# Nanobody variants against the tellurite resistance protein TerB

The target was the tellurite resistance protein TerB from Reichenbachiella, possibly a single domain of it. The site was a mostly helical surface with adjoining loops, mixing charged residues with threonines and tyrosines.

Target sequence: MTNVFRTLRDDEIEIVMNAPAMVAMLVAGADDDVDKDEIAEAIHYATTAKHRYDMLGEYFEDVANKFEDIFKNYISDLPTDLDTRQHTITSYLRQLNSILPKVDPEVAKQVHQFLLDIAKVVAEASGGVFGIKKVSKAEAQWLSLDMIDKPADYEMM

Starting binder, a 120-residue nanobody: ELQLVESGGGLVQAGGSLTVSCAASGDGFRIIAMGWSRQAPGKERELVAEIFDDGGINYADTVKGRFTISRDNAKNTLYLQMNSLKPEDTAMYYCAAITIAPGRGIRRHWGQGTQVTVSG

Computed backbone of the complex, before any changes:
């Protein structure tokens, strides 16, 4: 466990650890089937982008190391119906709204930005032809991850 | 552990109405969706209606306008009101739920089913 999550219970840490994979599956499956090539791009990004999130050190390494296993454990358990799958994943991710306010604000901002970056990487990976294909309309609806509160807004209450 | 028990199935004439219900019991999880699926003889199980923890509702096209899903949170009971029933609605109706629980992740649960038969 990373020191940046010392204020969280083990079940809350589990949710934060699973969130990148859930975001990847939400976006990769936006057109119906979960695309394995898009999942592979999310795994590659999580493995190689550690330096962009300087407060997330051990968290980022743990996420990168476990990402593929998280996908394997969840892909067979997720609903096959698109609307049901999307609601299931968004409901899972909304749990972050009670979790991220408990950590250092800069940690929360970096976790949120990492999730947004995963969503973008997955959406752009669907452009397999000449590298020109843009984000589909189905994928674009998820890029802002509106089910997750922005860390800047936590103190407004 | 979540347990789902359906009731209310039976024989009804075409054009008639019937309500099926599903009692949910257990603790240690959060229910994020509940719904009904059905399976006619020789066919695949198909989603009929679903209600989510955010209040969203989804219906199969074949039942829109005829069926109404609702949930009584105080009784922890799911209902499906079926109106204008047709012979093709004949099926075993299964209650389903999706839960989130610590250490267990996301789980789908099924009831035993209740038979609905539409004659006529």

All structures and binding effects described here came from computation, not experiment. Residues are numbered sequentially along each chain, not by an antibody scheme.

In the starting model, the binder's CDR1 met target T88 and S91, and CDR2 followed the same helix from T84 to R94. CDR3 reached target residues including E14, M22, Y74, D77 and Y92. Each variant was made from, and compared with, the best design up to that point, called the parent sequence.

## R30Y and R108I

Relative to the parent sequence, R30Y with R108I made the nanobody a poorer predicted binder. In CDR1, R30 had hydrogen-bonded to the backbone of target S91, while R108 in CDR3 only grazed target P79. The variant could not be placed reliably. Losing the hydrogen bond may have mattered, but neither swap was tested alone.

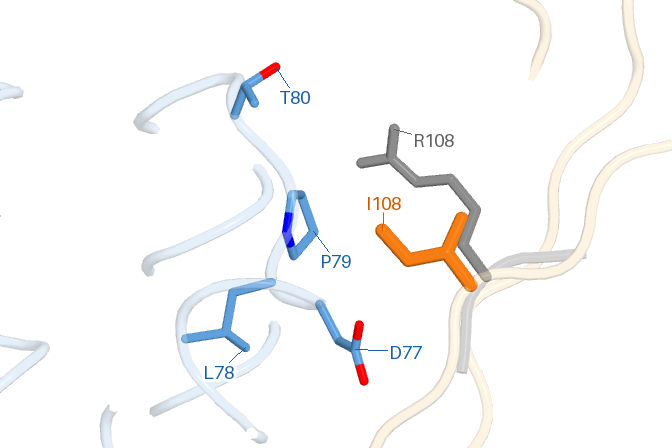
R108I beside target D77, L78, P79 and T80, with the old side chain gray, the new one orange and target residues blue. Each close-up shows one of several predicted models, with close polar atoms joined by dashes; the text counts only contacts that most of the models share.

## D53N and N58V

What D53N and N58V produced was much weaker predicted binding. In CDR2, D53 had hydrogen-bonded to target S91, and N58 had brushed target D81 and D83. The swaps removed a charge and exchanged an amide for a branched hydrocarbon, but no dependable complex emerged to show their effects.

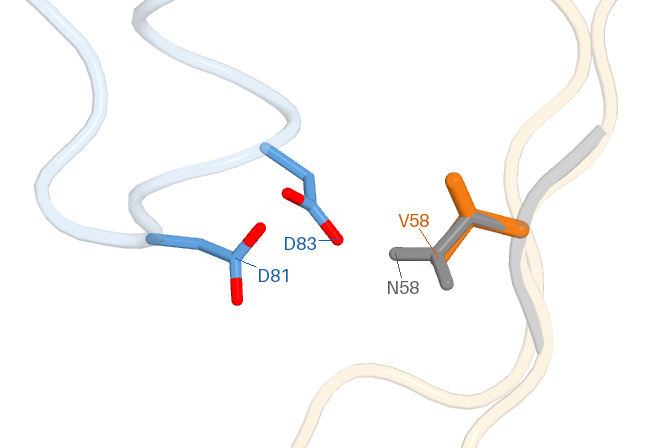
N58V near target D81 and D83, with the variant laid onto the earlier design's pose.

## I106P

With the parent sequence as the baseline, I106P greatly raised predicted affinity. In CDR3, I106 had rested against target M22, Y74, T88 and Y92. Proline kept T88 and Y92 and traded the others for L78. Nearby, binder G105 gained a backbone-to-backbone hydrogen bond with target N73, while binder R107 lost its salt bridge to target D77. Proline restricts the backbone, so it may have held the loop in a suitable shape while still offering a nonpolar surface. This variant became the parent sequence.

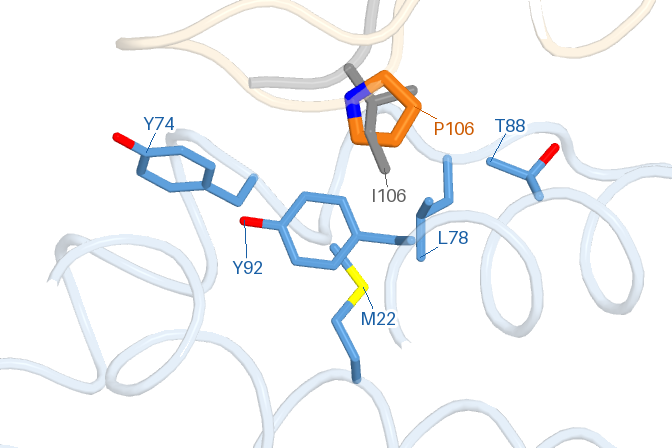
I106P among target M22, Y74, L78, T88 and Y92.

## F52L and P106K

F52L with P106K made the nanobody a far poorer predicted binder than its new parent. F52 in CDR2 had lain against target T84 and H87, and P106 against target L78, T88 and Y92. The variant's placement was uncertain. A flexible, charged lysine seemed ill suited to that largely nonpolar patch, although losing the aromatic ring could also have contributed.

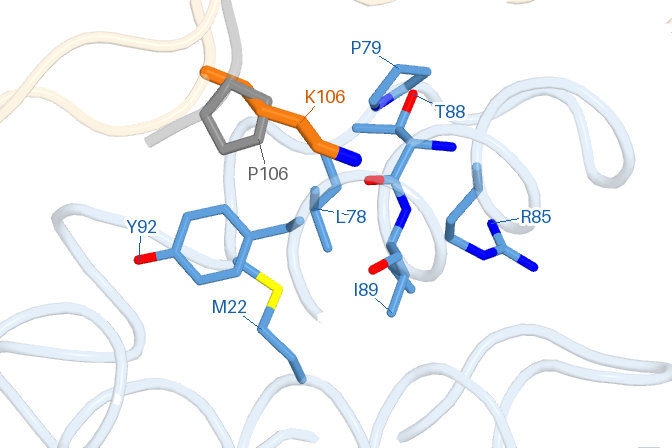
P106K near target M22, L78, T88 and Y92, with the variant laid onto the earlier design's pose.

## N58V

On its own, N58V produced much weaker predicted binding. Binder N58 had made only glancing contact with target D83, and the variant gave no reliable complex, so contacts did not explain the loss. This swap could have accounted for the earlier result with D53N, leaving the role of binder D53 open.

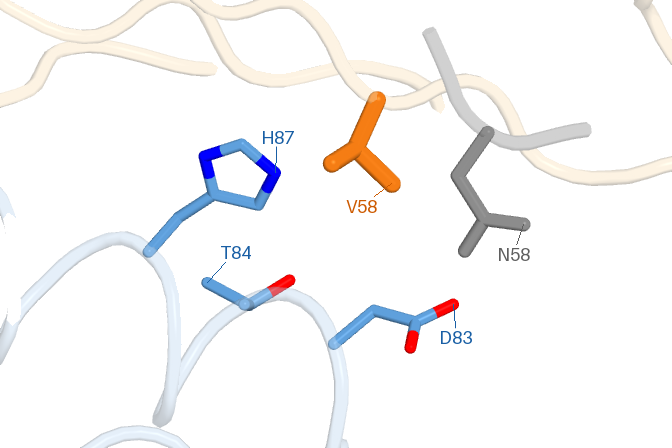
N58V beside target D83, T84 and H87.

## I32L

Against the parent baseline, I32L lowered predicted affinity. In CDR1, isoleucine had fitted against target T88 and S91, whereas leucine scarcely reached T88. Binder I100 and P102 also lost their packing with target Q95 and D11, respectively. A new hydrogen bond from binder R30 to target Q95 and a restored salt bridge from binder R107 to target D77 did not compensate. Since the two side chains are isomers, the position of the branch probably mattered.

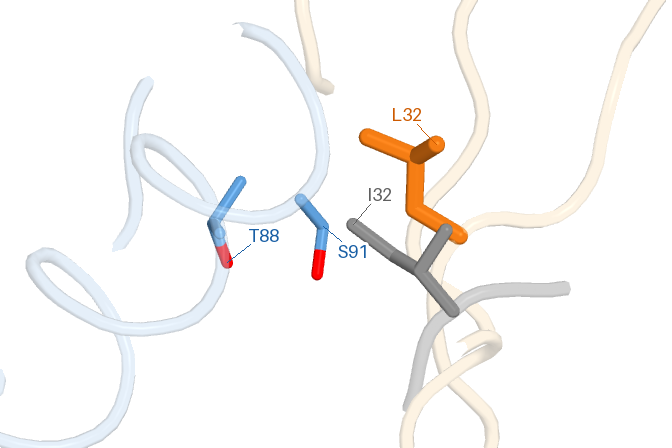
I32L next to target T88 and S91.

## R104Q

Relative to the parent sequence, R104Q made the nanobody a much poorer binder in the prediction. This CDR3 arginine had only skimmed target E14, N73 and Y74, and the variant had no trustworthy placement. Attraction to the acidic E14 may have been lost, but such light contacts offered no firm explanation.

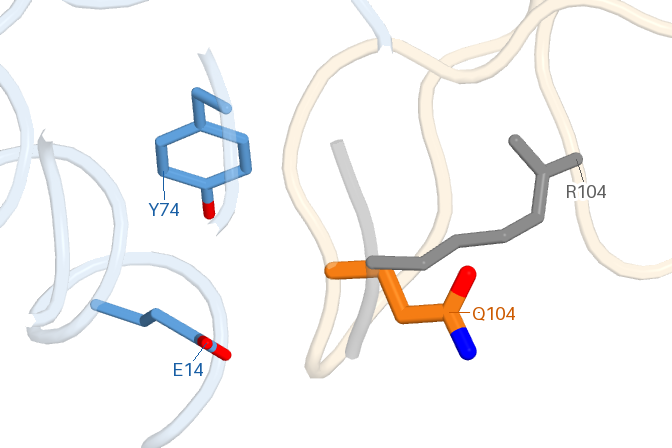
R104Q near target E14 and Y74.

## I32N and E50S

What I32N and E50S produced together was far weaker computed binding. I32 had supplied nonpolar contact with target T88 and S91, and E50 in CDR2 had leaned on target T84 and hydrogen-bonded to it. No convincing complex was obtained. Asparagine's polarity or serine's shorter reach could each have been responsible.

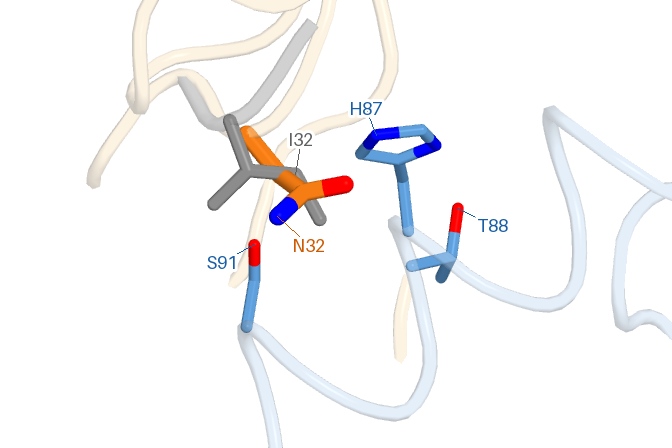
I32N near target H87, T88 and S91, with the variant laid onto the earlier design's pose.

## P102R

Compared with the parent sequence, P102R sharply lowered predicted affinity. The CDR3 proline had sat against target D11. Arginine might in principle have paired with that aspartate, yet the variant could not be positioned with confidence. Proline's constraint on the loop may have been worth more than a complementary charge.

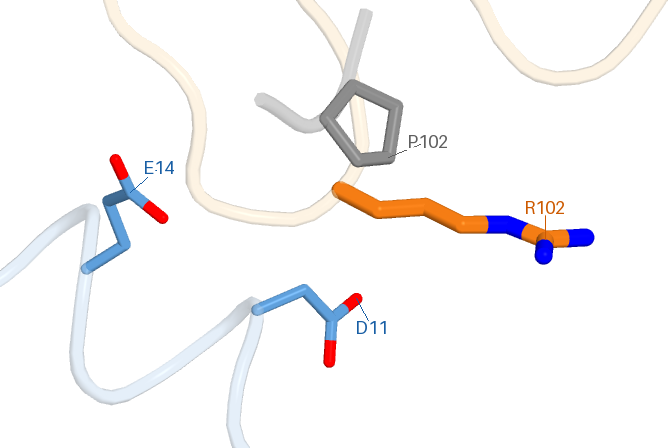
P102R beside target D11 and E14.

## N58S and R104G

N58S with R104G made the nanobody a poorer predicted binder than its parent. S58 held no consistent target contact, and G104 only brushed target Y74 and Y92. Binder G103 and G105 lost their backbone hydrogen bonds to target E14 and N73, perhaps because another glycine loosened CDR3. Elsewhere, binder D53 switched its hydrogen bond from target S91 to H87, the backbone of binder I32 bonded to H87 too, and binder L47 met target D81.

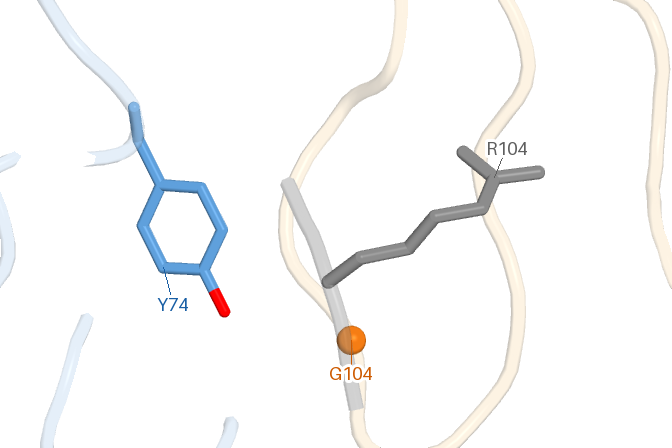
R104G next to target Y74.

## N58R

What N58R produced was much weaker predicted binding. Where asparagine had hardly met target D83, arginine formed salt bridges with target D81 and D83 and a hydrogen bond to T84. These attractive-looking contacts did not explain the outcome. Taken with the valine and serine variants, it suggested that asparagine might support the shape of CDR2.

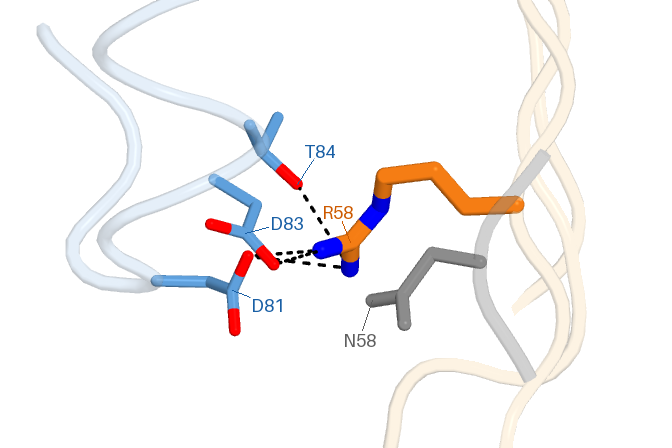
R58 of the N58R swap beside target D81, D83 and T84.

## D54K

With the parent sequence as the baseline, D54K greatly lowered predicted affinity. D54 in CDR2 had formed a salt bridge with target R94. The variant's binding geometry was unresolved, but the likely cause was the charge reversal, which would replace attraction with repulsion.

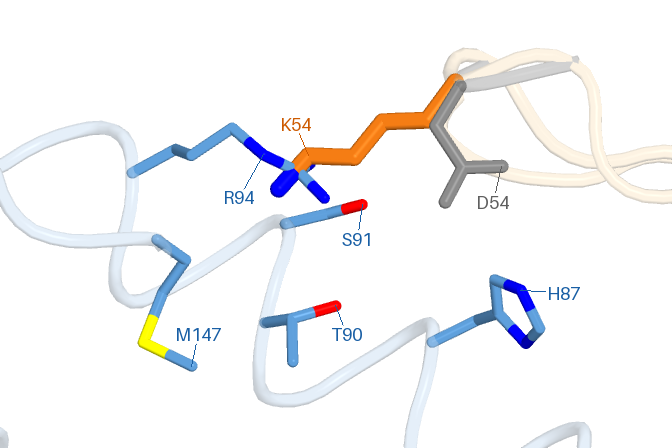
D54K near target H87, S91 and R94, with the variant laid onto the earlier design's pose.

## F52N

Relative to its parent, F52N made the nanobody a far poorer predicted binder. The phenylalanine ring had covered target T84 and H87. No reliable complex was modelled, but a small polar amide probably could not replace that broad nonpolar face. The earlier loss with F52L and P106K was also consistent with a need for the ring.

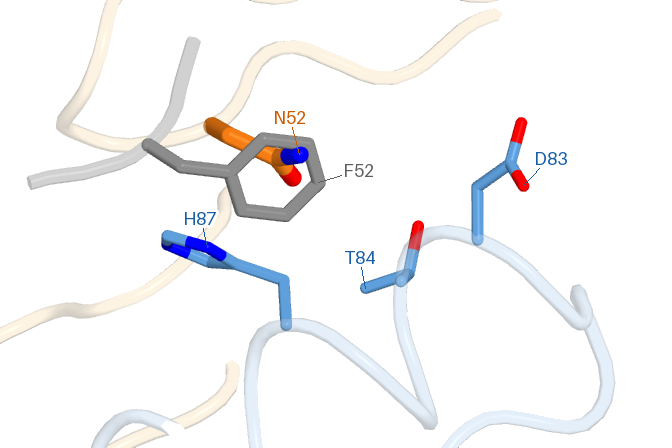
F52N beside target D83, T84 and H87.

## E50L and R104F

E50L and R104F together produced much weaker predicted binding. Leucine could not reproduce the hydrogen bond from binder E50 to target T84, and phenylalanine removed the positive charge near target E14. With the placement in doubt, the loss could not be assigned to either swap.

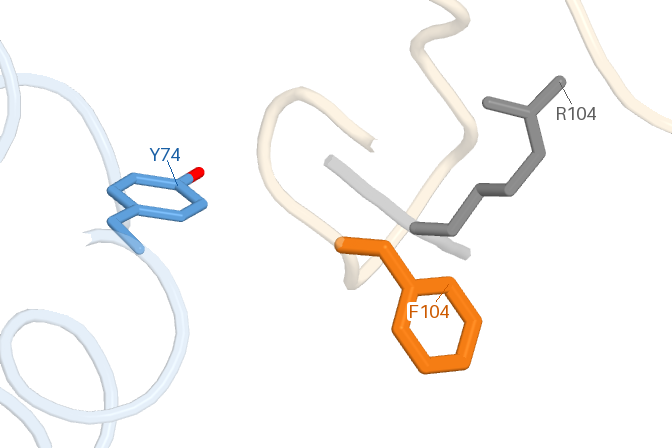
R104F next to target Y74.

## G103F and R108Y

Against the parent baseline, G103F with R108Y greatly raised predicted affinity. In CDR3, F103 simply kept glycine's backbone hydrogen bond to target E14, while Y108 settled against target P79 and T84, which arginine had only grazed. Aromatic rings pack well against proline, which offered a plausible reason, though neither swap was isolated.

The binder also shifted. Its I32 moved from target T88 to Q95, its R30 hydrogen-bonded to Q95 while approaching the like-charged target R9, and its E50 hydrogen bond and F52 packing with target T84 were lost. This variant became the parent sequence.

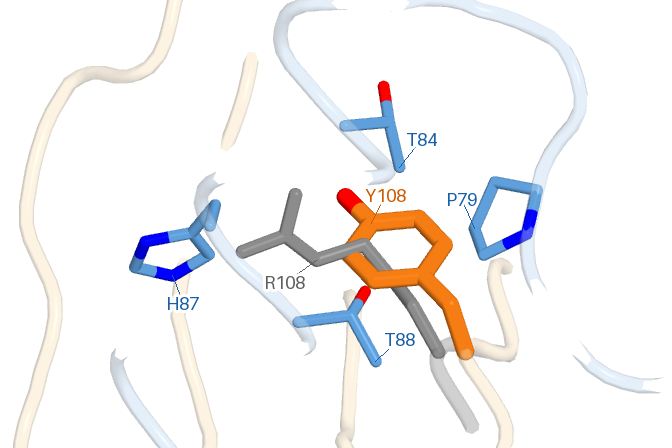
R108Y near target P79, T84, H87 and T88, with the old binder laid onto the new pose.

## I98V and G105L

Relative to the new parent sequence, I98V with G105L made the nanobody a poorer predicted binder. In CDR3, the shorter V98 kept target T88 but exchanged H87 for S91. G105 had lightly touched target M22, Y74 and D77, whereas leucine pressed against N18, M22, I70, Y74 and Y92. Binder R30 moved clear of target R9, but binder R107 lost its packing and salt bridge with target D77. The losses at H87 and D77 may have outweighed the added packing.

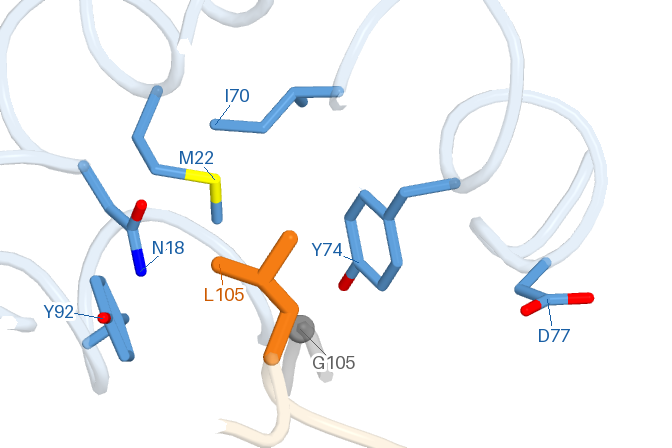
G105L among target N18, M22, I70, Y74, D77 and Y92.

## F103R and Y108T

What F103R and Y108T produced was essentially unaltered predicted binding, and the parent sequence was retained. R103 preserved the backbone hydrogen bond to target E14. T108 gave up target P79 but stayed against T84 and hydrogen-bonded to T88, possibly an even trade. Neither aromatic ring appeared indispensable.

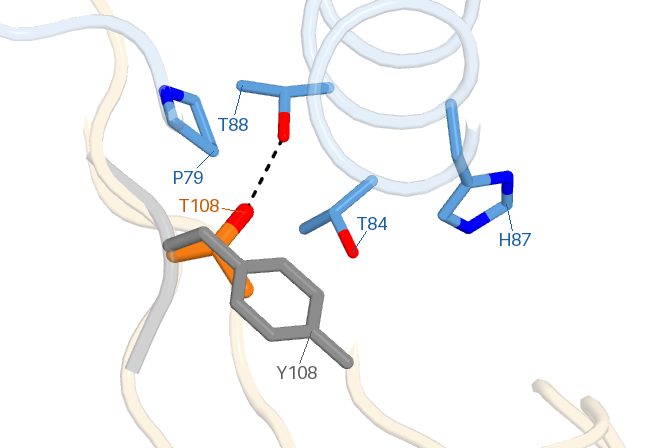
Y108T beside target P79, T84, H87 and T88.

## F103K and G105I

F103K with G105I kept predicted affinity at about the parent's level, and neither swap was carried forward. K103 maintained the backbone bond to target E14, and I105 nestled against target M22, I70, D77 and L78, where glycine had made little contact. Binder I32 gained contact with target Y92, and binder R104 a salt bridge with target D77. The richer interface brought no evident benefit, but it showed that position 105 could accommodate bulk in this combination.

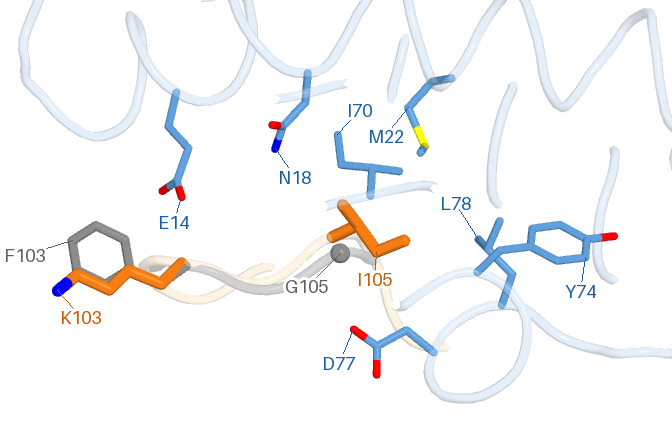
G105I and F103K with target E14, M22, I70, D77 and L78.

## The design with G103F, I106P and R108Y

The best design overall carried G103F, I106P and R108Y, all in CDR3. It was predicted to bind far better than the starting nanobody, with a confidently modelled interface.

Final sequence: ELQLVESGGGLVQAGGSLTVSCAASGDGFRIIAMGWSRQAPGKERELVAEIFDDGGINYADTVKGRFTISRDNAKNTLYLQMNSLKPEDTAMYYCAAITIAPFRGPRYHWGQGTQVTVSG

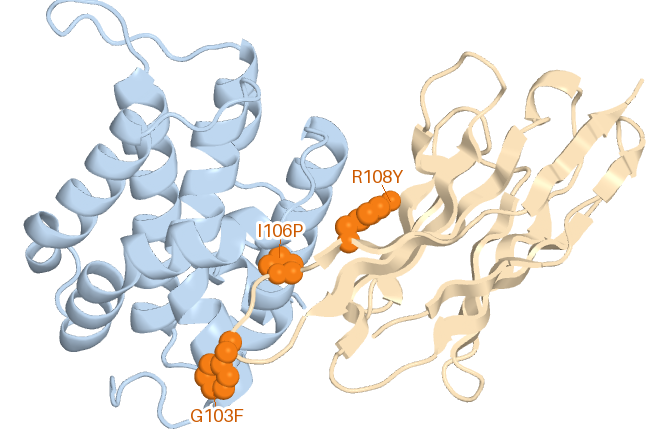
The whole final complex, with the target pale blue, the binder pale orange and the side chains changed by G103F, I106P and R108Y as orange spheres.

## What the predictions favored against TerB

In CDR3, the predictions favored proline at binder position 106, which ended against target M22, T88 and Y92 and was the only swap to help when tested alone. Position 108 suited tyrosine or threonine against target T84. Position 103 bonded to target E14 through its backbone and accepted phenylalanine, arginine or lysine, although both positions were changed only in pairs of swaps. Binder I98 and I100 added nonpolar contact along target H87, T88 and Y92, and binder R107 paired with target D77.

In the other loops, the predictions favored isoleucine at binder position 32, an aromatic ring at 52 and a negative charge at 54. In the final model, I32 lay against target Q95, F52 against target S91 and R94, and D54 formed a salt bridge with R94. Binder R30 and D53 hydrogen-bonded to target Q95, and binder E50 to target H87, but none of these three was tested alone.

The predictions argued against reversing the charge of binder D54, removing the F52 ring or reshaping I32. They also disfavored the replacements tried for binder N58, P102 and R104, despite those residues' modest contacts. Extra salt bridges at 58 and extra packing at 105 brought no predicted gain, so added contacts alone were a poor guide to a better design.